The target was a ribosomal L7Ae/L30e/S12e/Gadd45 family protein from Savagea, possibly a single domain of it. Its site comprised a helix with exposed leucines, an adjoining acidic loop and a nearby strand.

Target sequence: MSYEKVAKANQTIIGIKQTLKTIRAGKAVEIVIAHDADANLLLPILEEANKRQLPVTYVESKKALGEAAGIQVAASIVTLIE

Starting antibody Fv: VH: QVQLVQSGAEVKKPGSSVKVSCKASGGSISNQLISWVRQAPGQGLEWMGWIIRKSNTDNYAQKFQGRVIITADESSNTAYMELNSLKSEDTAVYYCAKLSYELNRYKGTADIHGLDIWGQGTMVTVSS VL: DIVLTQTPLSLPVSLGDQASISCRSSQSLLDSNGDNQLHWYLQKPGQSPKLLIYKASNRASGVPDRFSGSGSGTDFTLKISRVEAEDLGVYFCSQTLNLLAITFGAGTKLELK

Co-folded model of the target and the binder:
Amino acid sequence: MSYEKVAKANQTIIGIKQTLKTIRAGKAVEIVIAHDADANLLLPILEEANKRQLPVTYVESKKALGEAAGIQVAASIVTLIE
Amino acid sequence: QVQLVQSGAEVKKPGSSVKVSCKASGGSISNQLISWVRQAPGQGLEWMGWIIRKSNTDNYAQKFQGRVIITADESSNTAYMELNSLKSEDTAVYYCAKLSYELNRYKGTADIHGLDIWGQGTMVTVSS
Amino acid sequence: DIVLTQTPLSLPVSLGDQASISCRSSQSLLDSNGDNQLHWYLQKPGQSPKLLIYKASNRASGVPDRFSGSGSGTDFTLKISRVEAEDLGVYFCSQTLNLLAITFGAGTKLELK
Repeated sequence: MSYEKVAKANQTIIGIKQTLKTIRAGKAVEIVIAHDADANLLLPILEEANKRQLPVTYVESKKALGEAAGIQVAASIVTLIE
Repeated sequence: QVQLVQSGAEVKKPGSSVKVSCKASGGSISNQLISWVRQAPGQGLEWMGWIIRKSNTDNYAQKFQGRVIITADESSNTAYMELNSLKSEDTAVYYCAKLSYELNRYKGTADIHGLDIWGQGTMVTVSS
Repeated sequence: DIVLTQTPLSLPVSLGDQASISCRSSQSLLDSNGDNQLHWYLQKPGQSPKLLIYKASNRASGVPDRFSGSGSGTDFTLKISRVEAEDLGVYFCSQTLNLLAITFGAGTKLELK
């Protein structure tokens, strides 16, 4: 269900710095986080998402999340916009 | 430096609930990640979950999903852990502990130093 | 979940001995910053755990220099150069590489012979 939402999303942002920028600009709708994401990358996103009460959805793995986002590498975080 | 003081020991019957408090002093909990860890008698440490900044950013260990509720009240500077549907195997000392970390806003990363401040523990005994 | 295996589970010593405790992880604890997300705690009898070493090798504030940590990736060691009476208790390793599933080793009890 959550992987399908990522795969069908019209616009996504991938990566920590771009996700933080998107959240701060008020453009993020939902944050999808791999359950095996490294804590050092996760904490800044959680702190910012918490401040703005953004929905956060967890999925099983970085590998599967990257595949759902249509990239050939693992993704720790995918941000849905609009 | 932050100090964490927990509520007193509790004796509960199976099927009931317990709510343990963790009051912070020397700093606000709104900027803290407060973790809950339990220890059954003679056993090791088991992580239960944590909360950041009282809102909906909480995370629970899968074992406790659906039975644990972790909350925080900024006005009283207190975090809470509620465990429902208690069983005898829930008999344990329950600790709150603060995760020490610093954000690097330039890199967009966190520097994590582990659980540096622990409460004194709250014994919860579940018996019929 | 990341499994941490401590050895030995019990370590009898005489005061003044050197002590060495091992923690082995089921997967690498090296994060994308290049930090090993492994920490050591001491729980003295009747007390809460206390942070000793963070990120494999860094002593926490107020921890005597007789405590040292080493290792990287999957294999980590805590050493006490000369055991004192206040060092007795149970030592735990813990990982925060996966903050969504924090885990602890089973503990090593440091006790007098």

Numbering ran sequentially along each chain rather than by an antibody scheme. All structures were predicted, and every outcome was derived from interface scores computed on them, without measurement.

Initially, heavy-chain CDR-H3 covered target Ala39, Asn40, Leu43, Pro44 and Glu47, while CDR-H2 reached Leu46 and Asn50. Light-chain CDR-L1 met target Asp38 and Asn40, and CDR-L3 extended from Ala39 to His35 and Tyr58. The starting design served as the first running best.

Trial 1 combined heavy-chain p.Ile112Glu with light-chain p.Leu97Phe and scored far below the running best. No reliable complex was predicted. Ile112 had rested against target Ala39 and Leu43, a nonpolar surface probably ill suited to a carboxylate. Leu97 had formed a backbone hydrogen bond with target Ala39, which a bulky ring may have disturbed.

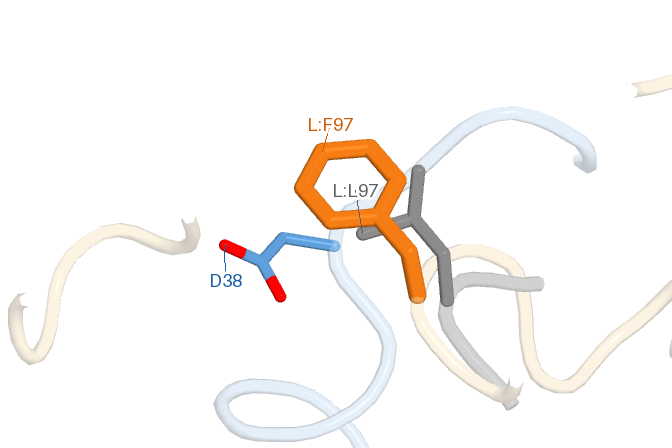
Light-chain p.Leu97Phe beside target Asp38, with the old side chain in gray, the new one in orange and target residues in blue. The close-ups each come from a single predicted structure, whose polar contacts are dashed; only those that persist from model to model count as bonds in the text.

In trial 2, heavy-chain p.Ala110Gly and light-chain p.Leu97Asn had a negative predicted effect. Gly110 kept the backbone hydrogen bond to target Asn40 but, lacking a methyl group, lost the packing against Asn40 and Leu43. Asn97 only grazed target Ala37 and Ala39. Its lost backbone bond suggested that the side chain helped position the loop.

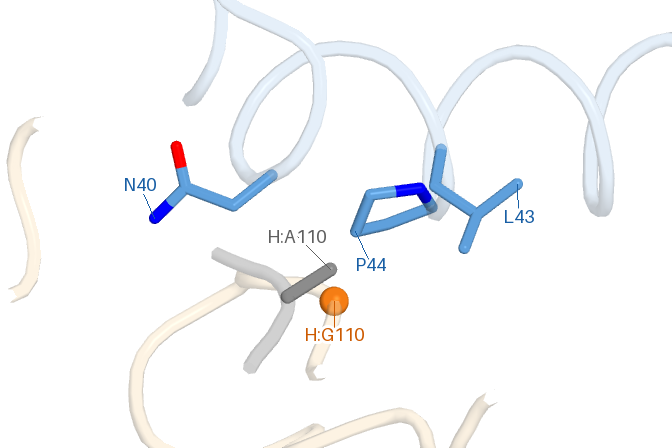
Heavy-chain p.Ala110Gly with target Asn40, Leu43 and Pro44.

Trial 3, heavy-chain p.Ser55Tyr with light-chain p.Leu100Pro, was inferior by the score. Tyr55 gave up the serine's hydrogen bond to target Asn50. Leu100 had lain against target His35, Leu42 and Tyr58, whereas proline merely brushed His35. Neighboring light-chain Asn98 also lost its bond to the His35 backbone, possibly because proline reshaped CDR-L3.

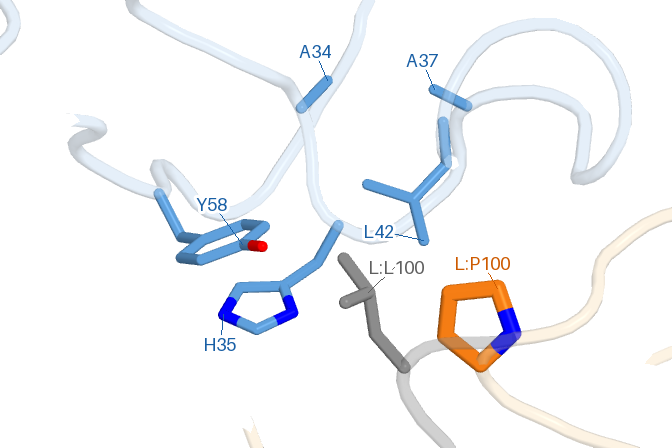
Light-chain p.Leu100Pro with target His35, Leu42 and Tyr58.

Heavy-chain p.Asn56Leu and p.Tyr101Leu, in trial 4, scored far below the running best. The binder could not be placed with confidence. Asn56 had only skimmed target Asn50, but Tyr101 had contacted target Leu43 and Glu47 and hydrogen-bonded to the latter. Leucine could offer no such side-chain bond, making this the likelier source of harm.

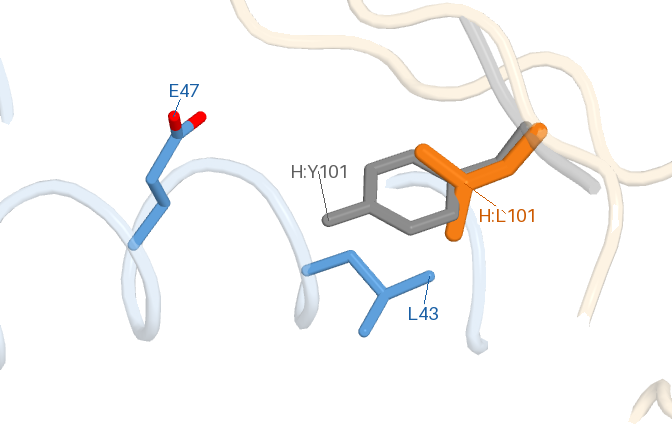
Heavy-chain p.Tyr101Leu with target Leu43 and Glu47.

Trial 5 introduced heavy-chain p.Leu103Phe, p.Thr109Ser, p.Ala110Asn and p.Ile112Leu, with a strongly negative predicted effect. No dependable binding mode emerged. Leu103 had covered target Pro44 and Glu47, Ala110 and Ile112 had both met Leu43, and Thr109 had made only marginal contact. Altered size and branching may have spoiled the fit of CDR-H3, although no single mutation could be blamed.

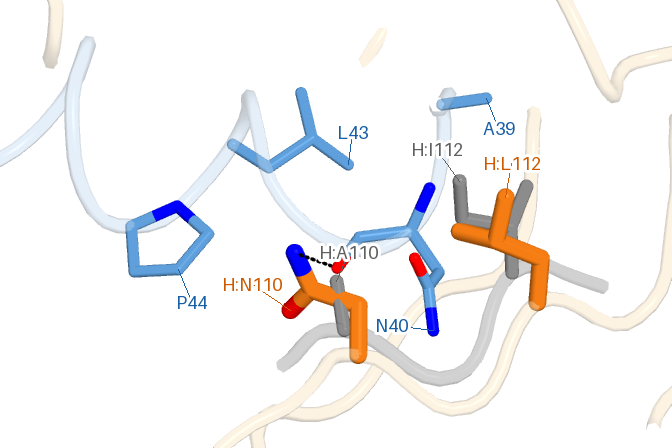
Heavy-chain p.Ala110Asn and p.Ile112Leu with target Ala39, Asn40, Leu43 and Pro44.

In trial 6, heavy-chain p.Thr57Ser and p.Tyr106His scored about level with the running best and were not retained. Ser57 settled against target Val56 and Tyr58, whereas threonine had grazed Leu46 and Asn50. His106, like the tyrosine, scarcely reached target Lys17. Heavy-chain Asn59 gained a hydrogen bond to target Tyr58, and heavy-chain Arg105 a salt bridge with target Glu48. Why these additions brought no benefit was unclear.

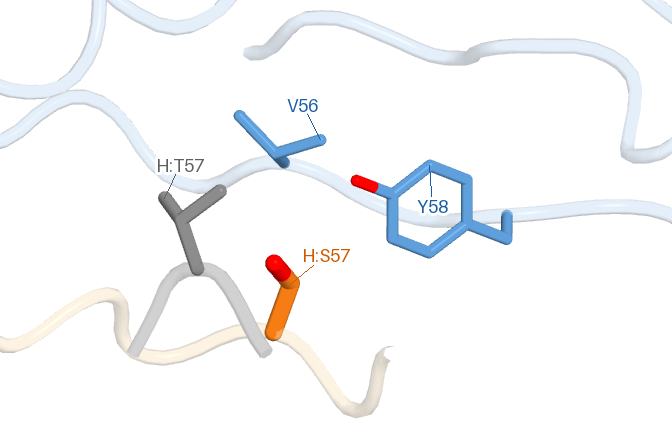
Heavy-chain p.Thr57Ser with target Val56 and Tyr58, the old binder superimposed on the new pose.

Trial 7 paired heavy-chain p.Arg53His with light-chain p.Leu100Asn and was far inferior by the score. The modelled placement was unreliable. Arg53 had held no consistent target contact, so the more plausible cause was a polar amide replacing leucine against the largely hydrophobic patch of target His35, Leu42 and Tyr58.

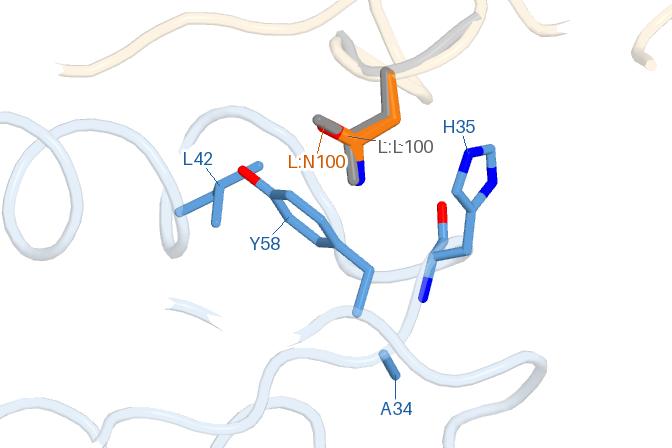
Light-chain p.Leu100Asn with target His35, Leu42 and Tyr58, the variant superimposed on the earlier design's pose.

For trial 8, heavy-chain p.Asn31Asp and p.Ser55Gly, the predicted effect was positive, and both were carried forward. The contacts did not explain this gain. Position 31 had no stable target contact before or after, and Gly55 lost the hydrogen bond to target Asn50. That bond was evidently dispensable, and glycine may have eased the CDR-H2 turn.

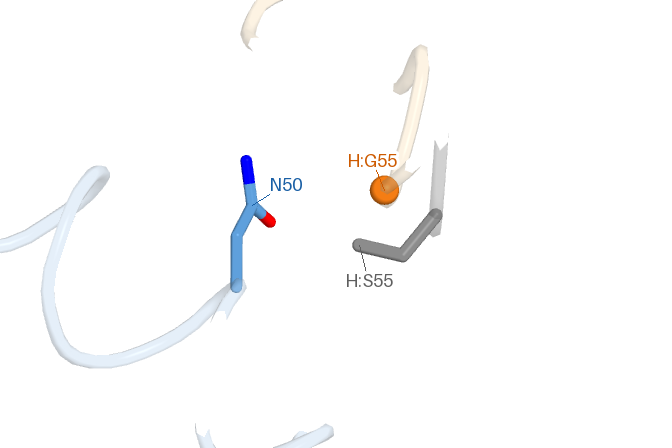
Heavy-chain p.Ser55Gly with target Asn50.

Trial 9, heavy-chain p.Leu99Phe with light-chain p.Ser32Arg, scored far below the new running best. It yielded no trustworthy complex. Heavy-chain Leu99 had only skirted target Leu43, while Ser32 had bonded to target Asp38 through its backbone and also to Asn40. A long arginine may have disrupted that close arrangement despite the nearby acid, or phenylalanine may have crowded the base of CDR-H3.

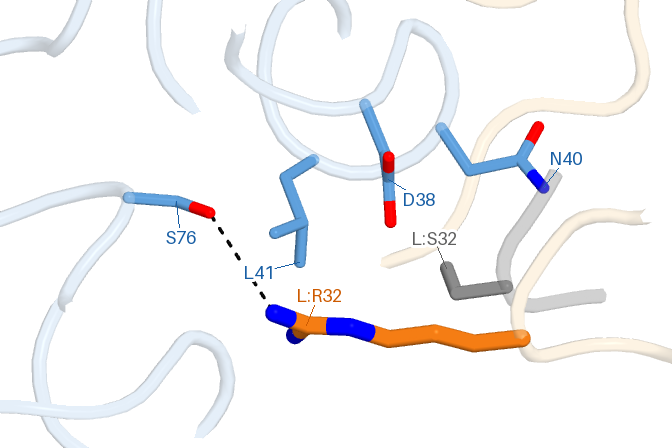
Light-chain p.Ser32Arg with target Asp38, Asn40 and Leu41.

Trial 10 combined heavy-chain p.Gly55Leu and p.Leu103Arg with light-chain p.Asp31Phe and p.Leu99Tyr, and the predicted effect was sharply negative. The chains found no convincing arrangement. Every replacement added bulk: Gly55 had bordered target Asn50, Leu103 had covered Pro44 and Glu47, Asp31 had abutted Asn40, and Leu99 had contacted Ala39 and Leu43. Crowding was a reasonable inference, but its location remained unresolved.

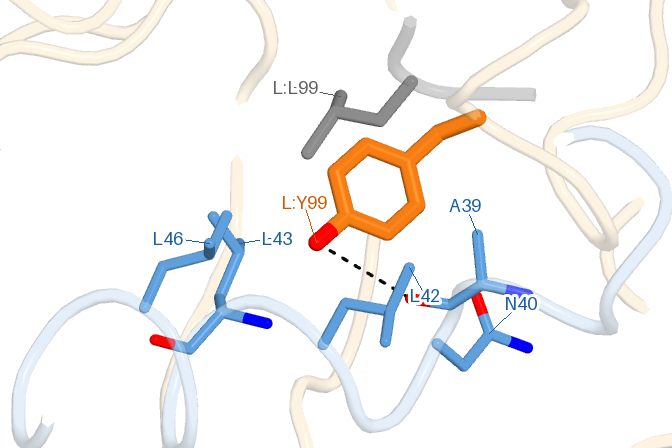
Light-chain p.Leu99Tyr with target Ala39, Asn40, Leu42, Leu43 and Leu46.

Heavy-chain p.Leu33Trp and light-chain p.Asp31His made trial 11 far inferior by the score. Again the binding mode was uncertain. Leu33 had lightly touched target Leu43, and Asp31 had sat against target Asn40. Both target residues were already surrounded by binder side chains, perhaps leaving little room for rings.

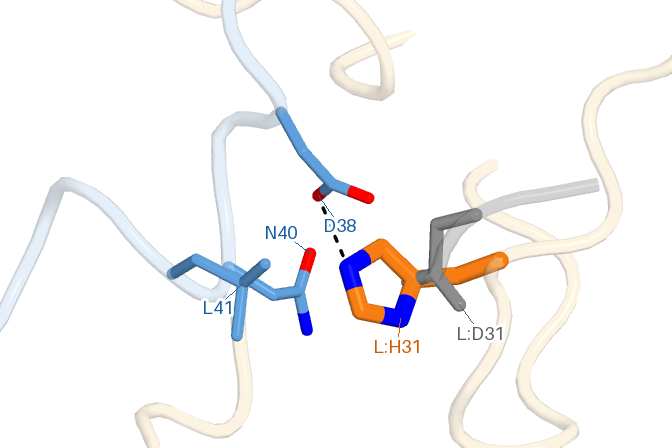
Light-chain p.Asp31His with target Asp38, Asn40 and Leu41.

Trial 12, light-chain p.Asn33Asp and p.Asn98Arg, scored above the running best and replaced it. Asp33 preserved the hydrogen bond to target Asn40, though not the packing. Asn98 had bonded to the target His35 backbone; arginine instead bonded to the Asp36 backbone, lay along that residue and formed a salt bridge with Asp38. Light-chain Leu97 also gained contact with target Asp38. Charge complementarity with this acidic loop probably outweighed the arginine's proximity to target Lys62 and the loss of light-chain Leu100 contact with target Leu42.

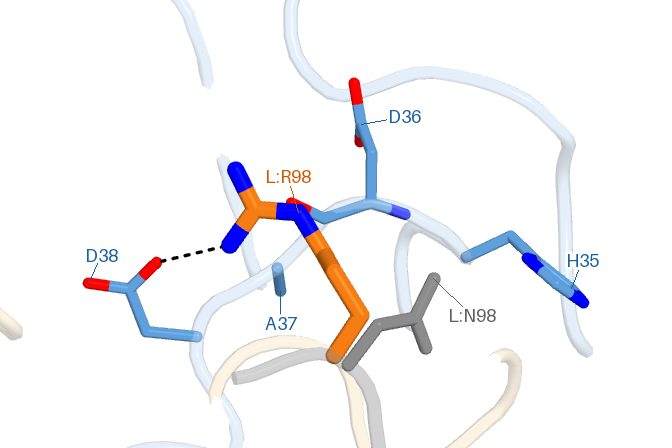
Light-chain p.Asn98Arg with target His35, Asp36, Ala37 and Asp38.

In trial 13, heavy-chain p.Tyr101Val with light-chain p.Asp31Thr, p.Ser32Asp and p.Asp33Val scored far below the running best. Val101 still met target Leu43 but lost Glu47 entirely, hydrogen bond included. Thr31 and Val33 scarcely engaged target Asn40, and Asp32 exchanged the serine's hydrogen bonds for a likely repulsion from target Asp38. Added nonpolar contact elsewhere apparently could not offset these polar losses.

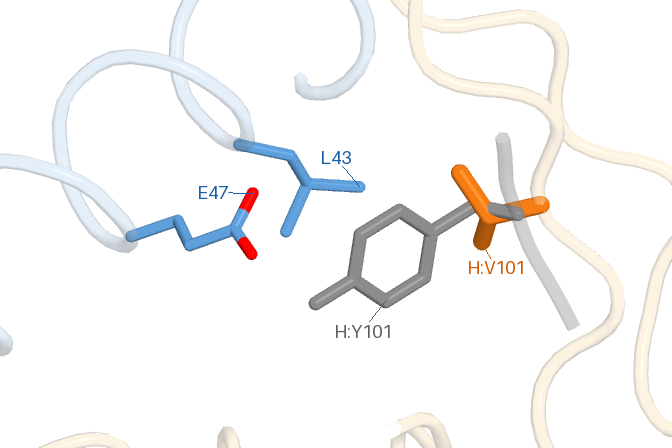
Heavy-chain p.Tyr101Val with target Leu43 and Glu47.

Trial 14 joined heavy-chain p.Ile52Leu to light-chain p.Asp31Asn, p.Ser32Arg and p.Asp33Glu, and was inferior by the score. Leu52 kept contact with target Glu47 and added Leu46, but lost a backbone hydrogen bond to Asn50. Asn31 and Glu33 only brushed target Asn40, while Arg32 made no persistent target contact. The loosened hold of CDR-L1 seemed the main cost.

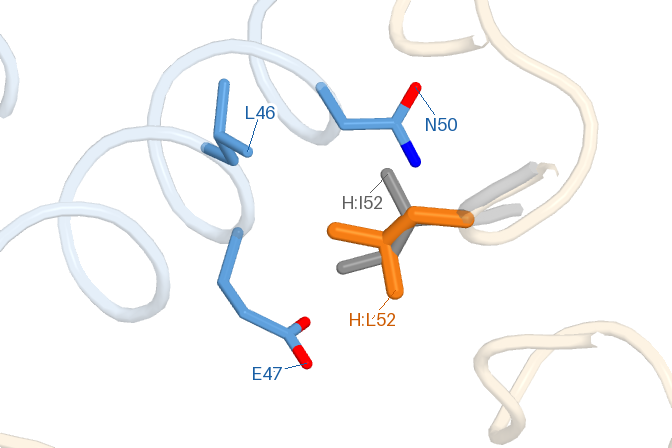
Heavy-chain p.Ile52Leu with target Leu46, Glu47 and Asn50.

Trial 15 comprised heavy-chain p.Ile52Leu, p.Arg105Tyr and p.Gly108Phe with light-chain p.Asp33Asn; it was superior by the score and became the running best. Arg105 had lacked a stable partner, whereas tyrosine lay against target Leu20 and Arg24 and hydrogen-bonded to Glu48. Phe108 covered target Ile16, Lys17 and Leu20, a surface glycine had hardly reached. Leu52 again added target Leu46, this time keeping the Asn50 bond. The restored Asn33 maintained the hydrogen bond to target Asn40, which heavy-chain Thr109 now also bonded. Aromatic coverage of a second helix was the most plausible benefit, although no mutation was tested alone.

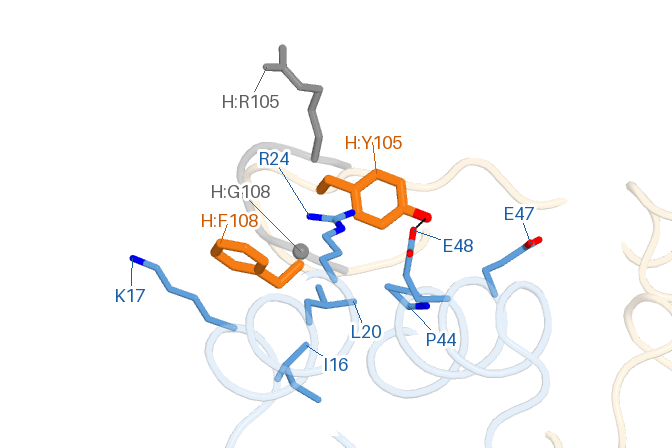
Heavy-chain p.Gly108Phe and p.Arg105Tyr with target Ile16, Lys17, Leu20, Arg24 and Glu48.

In trial 16, heavy-chain p.Arg53Ser and light-chain p.Leu100Pro had a negative predicted effect. Arg53 had by then acquired a salt bridge with target Glu47 and contact with Asn50; serine only grazed Asn50. Heavy-chain Asp31 came close to the similarly charged target Glu47, and heavy-chain Leu52 lost its Asn50 hydrogen bond. Pro100 retained target His35 but not Tyr58, consistent with the shortened reach seen in trial 3.

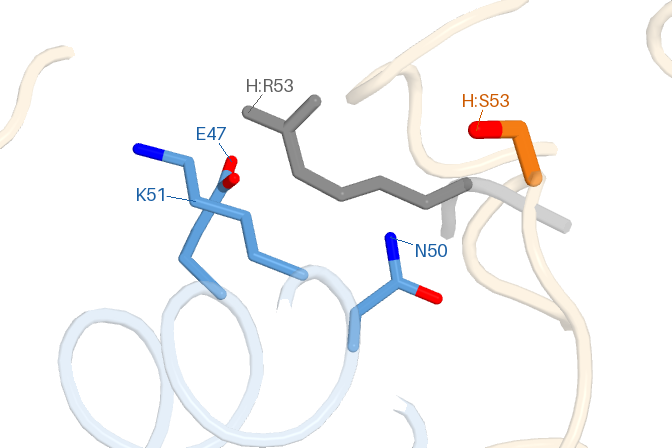
Heavy-chain p.Arg53Ser with target Glu47, Asn50 and Lys51.

The overall best design came from trial 15 and scored far above the start, with a confidently predicted interface. It carried heavy-chain p.Asn31Asp, p.Ile52Leu, p.Ser55Gly, p.Arg105Tyr and p.Gly108Phe, together with light-chain p.Asn98Arg.

Final sequence: VH: QVQLVQSGAEVKKPGSSVKVSCKASGGSISDQLISWVRQAPGQGLEWMGWILRKGNTDNYAQKFQGRVIITADESSNTAYMELNSLKSEDTAVYYCAKLSYELNYYKFTADIHGLDIWGQGTMVTVSS VL: DIVLTQTPLSLPVSLGDQASISCRSSQSLLDSNGDNQLHWYLQKPGQSPKLLIYKASNRASGVPDRFSGSGSGTDFTLKISRVEAEDLGVYFCSQTLRLLAITFGAGTKLELK

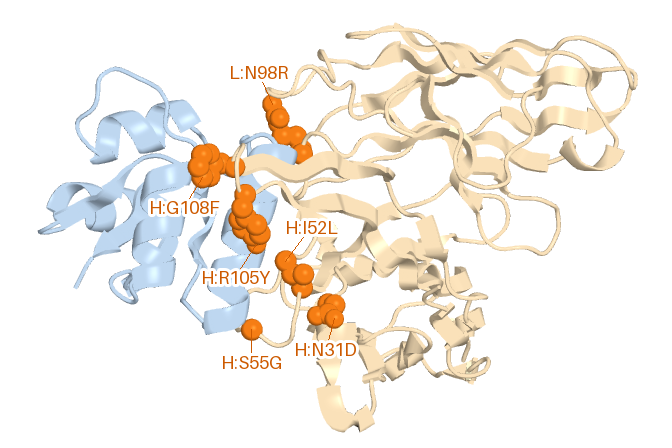
The whole final complex, with the target in pale blue, the binder in pale orange and side chains differing from the start as orange spheres.

With the caveat that mutations were always tested in groups, the predictions favored compact aliphatic side chains over target Ala39, Leu43 and Pro44, supplied by heavy-chain Leu103, Ala110 and Ile112 and light-chain Leu99. Light-chain Leu97 held a backbone bond to target Ala39, and light-chain Leu100 spanned target His35 and Tyr58. Target Glu47 was best matched by heavy-chain Tyr101 and Arg53, and the acidic Asp36–Asp38 loop by light-chain Arg98. Target Asn40 suited short polar light-chain residues: Asp31, Ser32, and Asn or Asp at 33. Aromatics at heavy-chain 105 and 108 were favored for the surface around target Leu20, as was glycine at heavy-chain 55.

The predictions disfavored designs that added bulk or charge over the central nonpolar patch, replaced heavy-chain Tyr101 with an aliphatic residue, put proline or asparagine at light-chain 100, or placed rings, long side chains or an acid at position 32 within the light-chain loop that held target Asp38 and Asn40.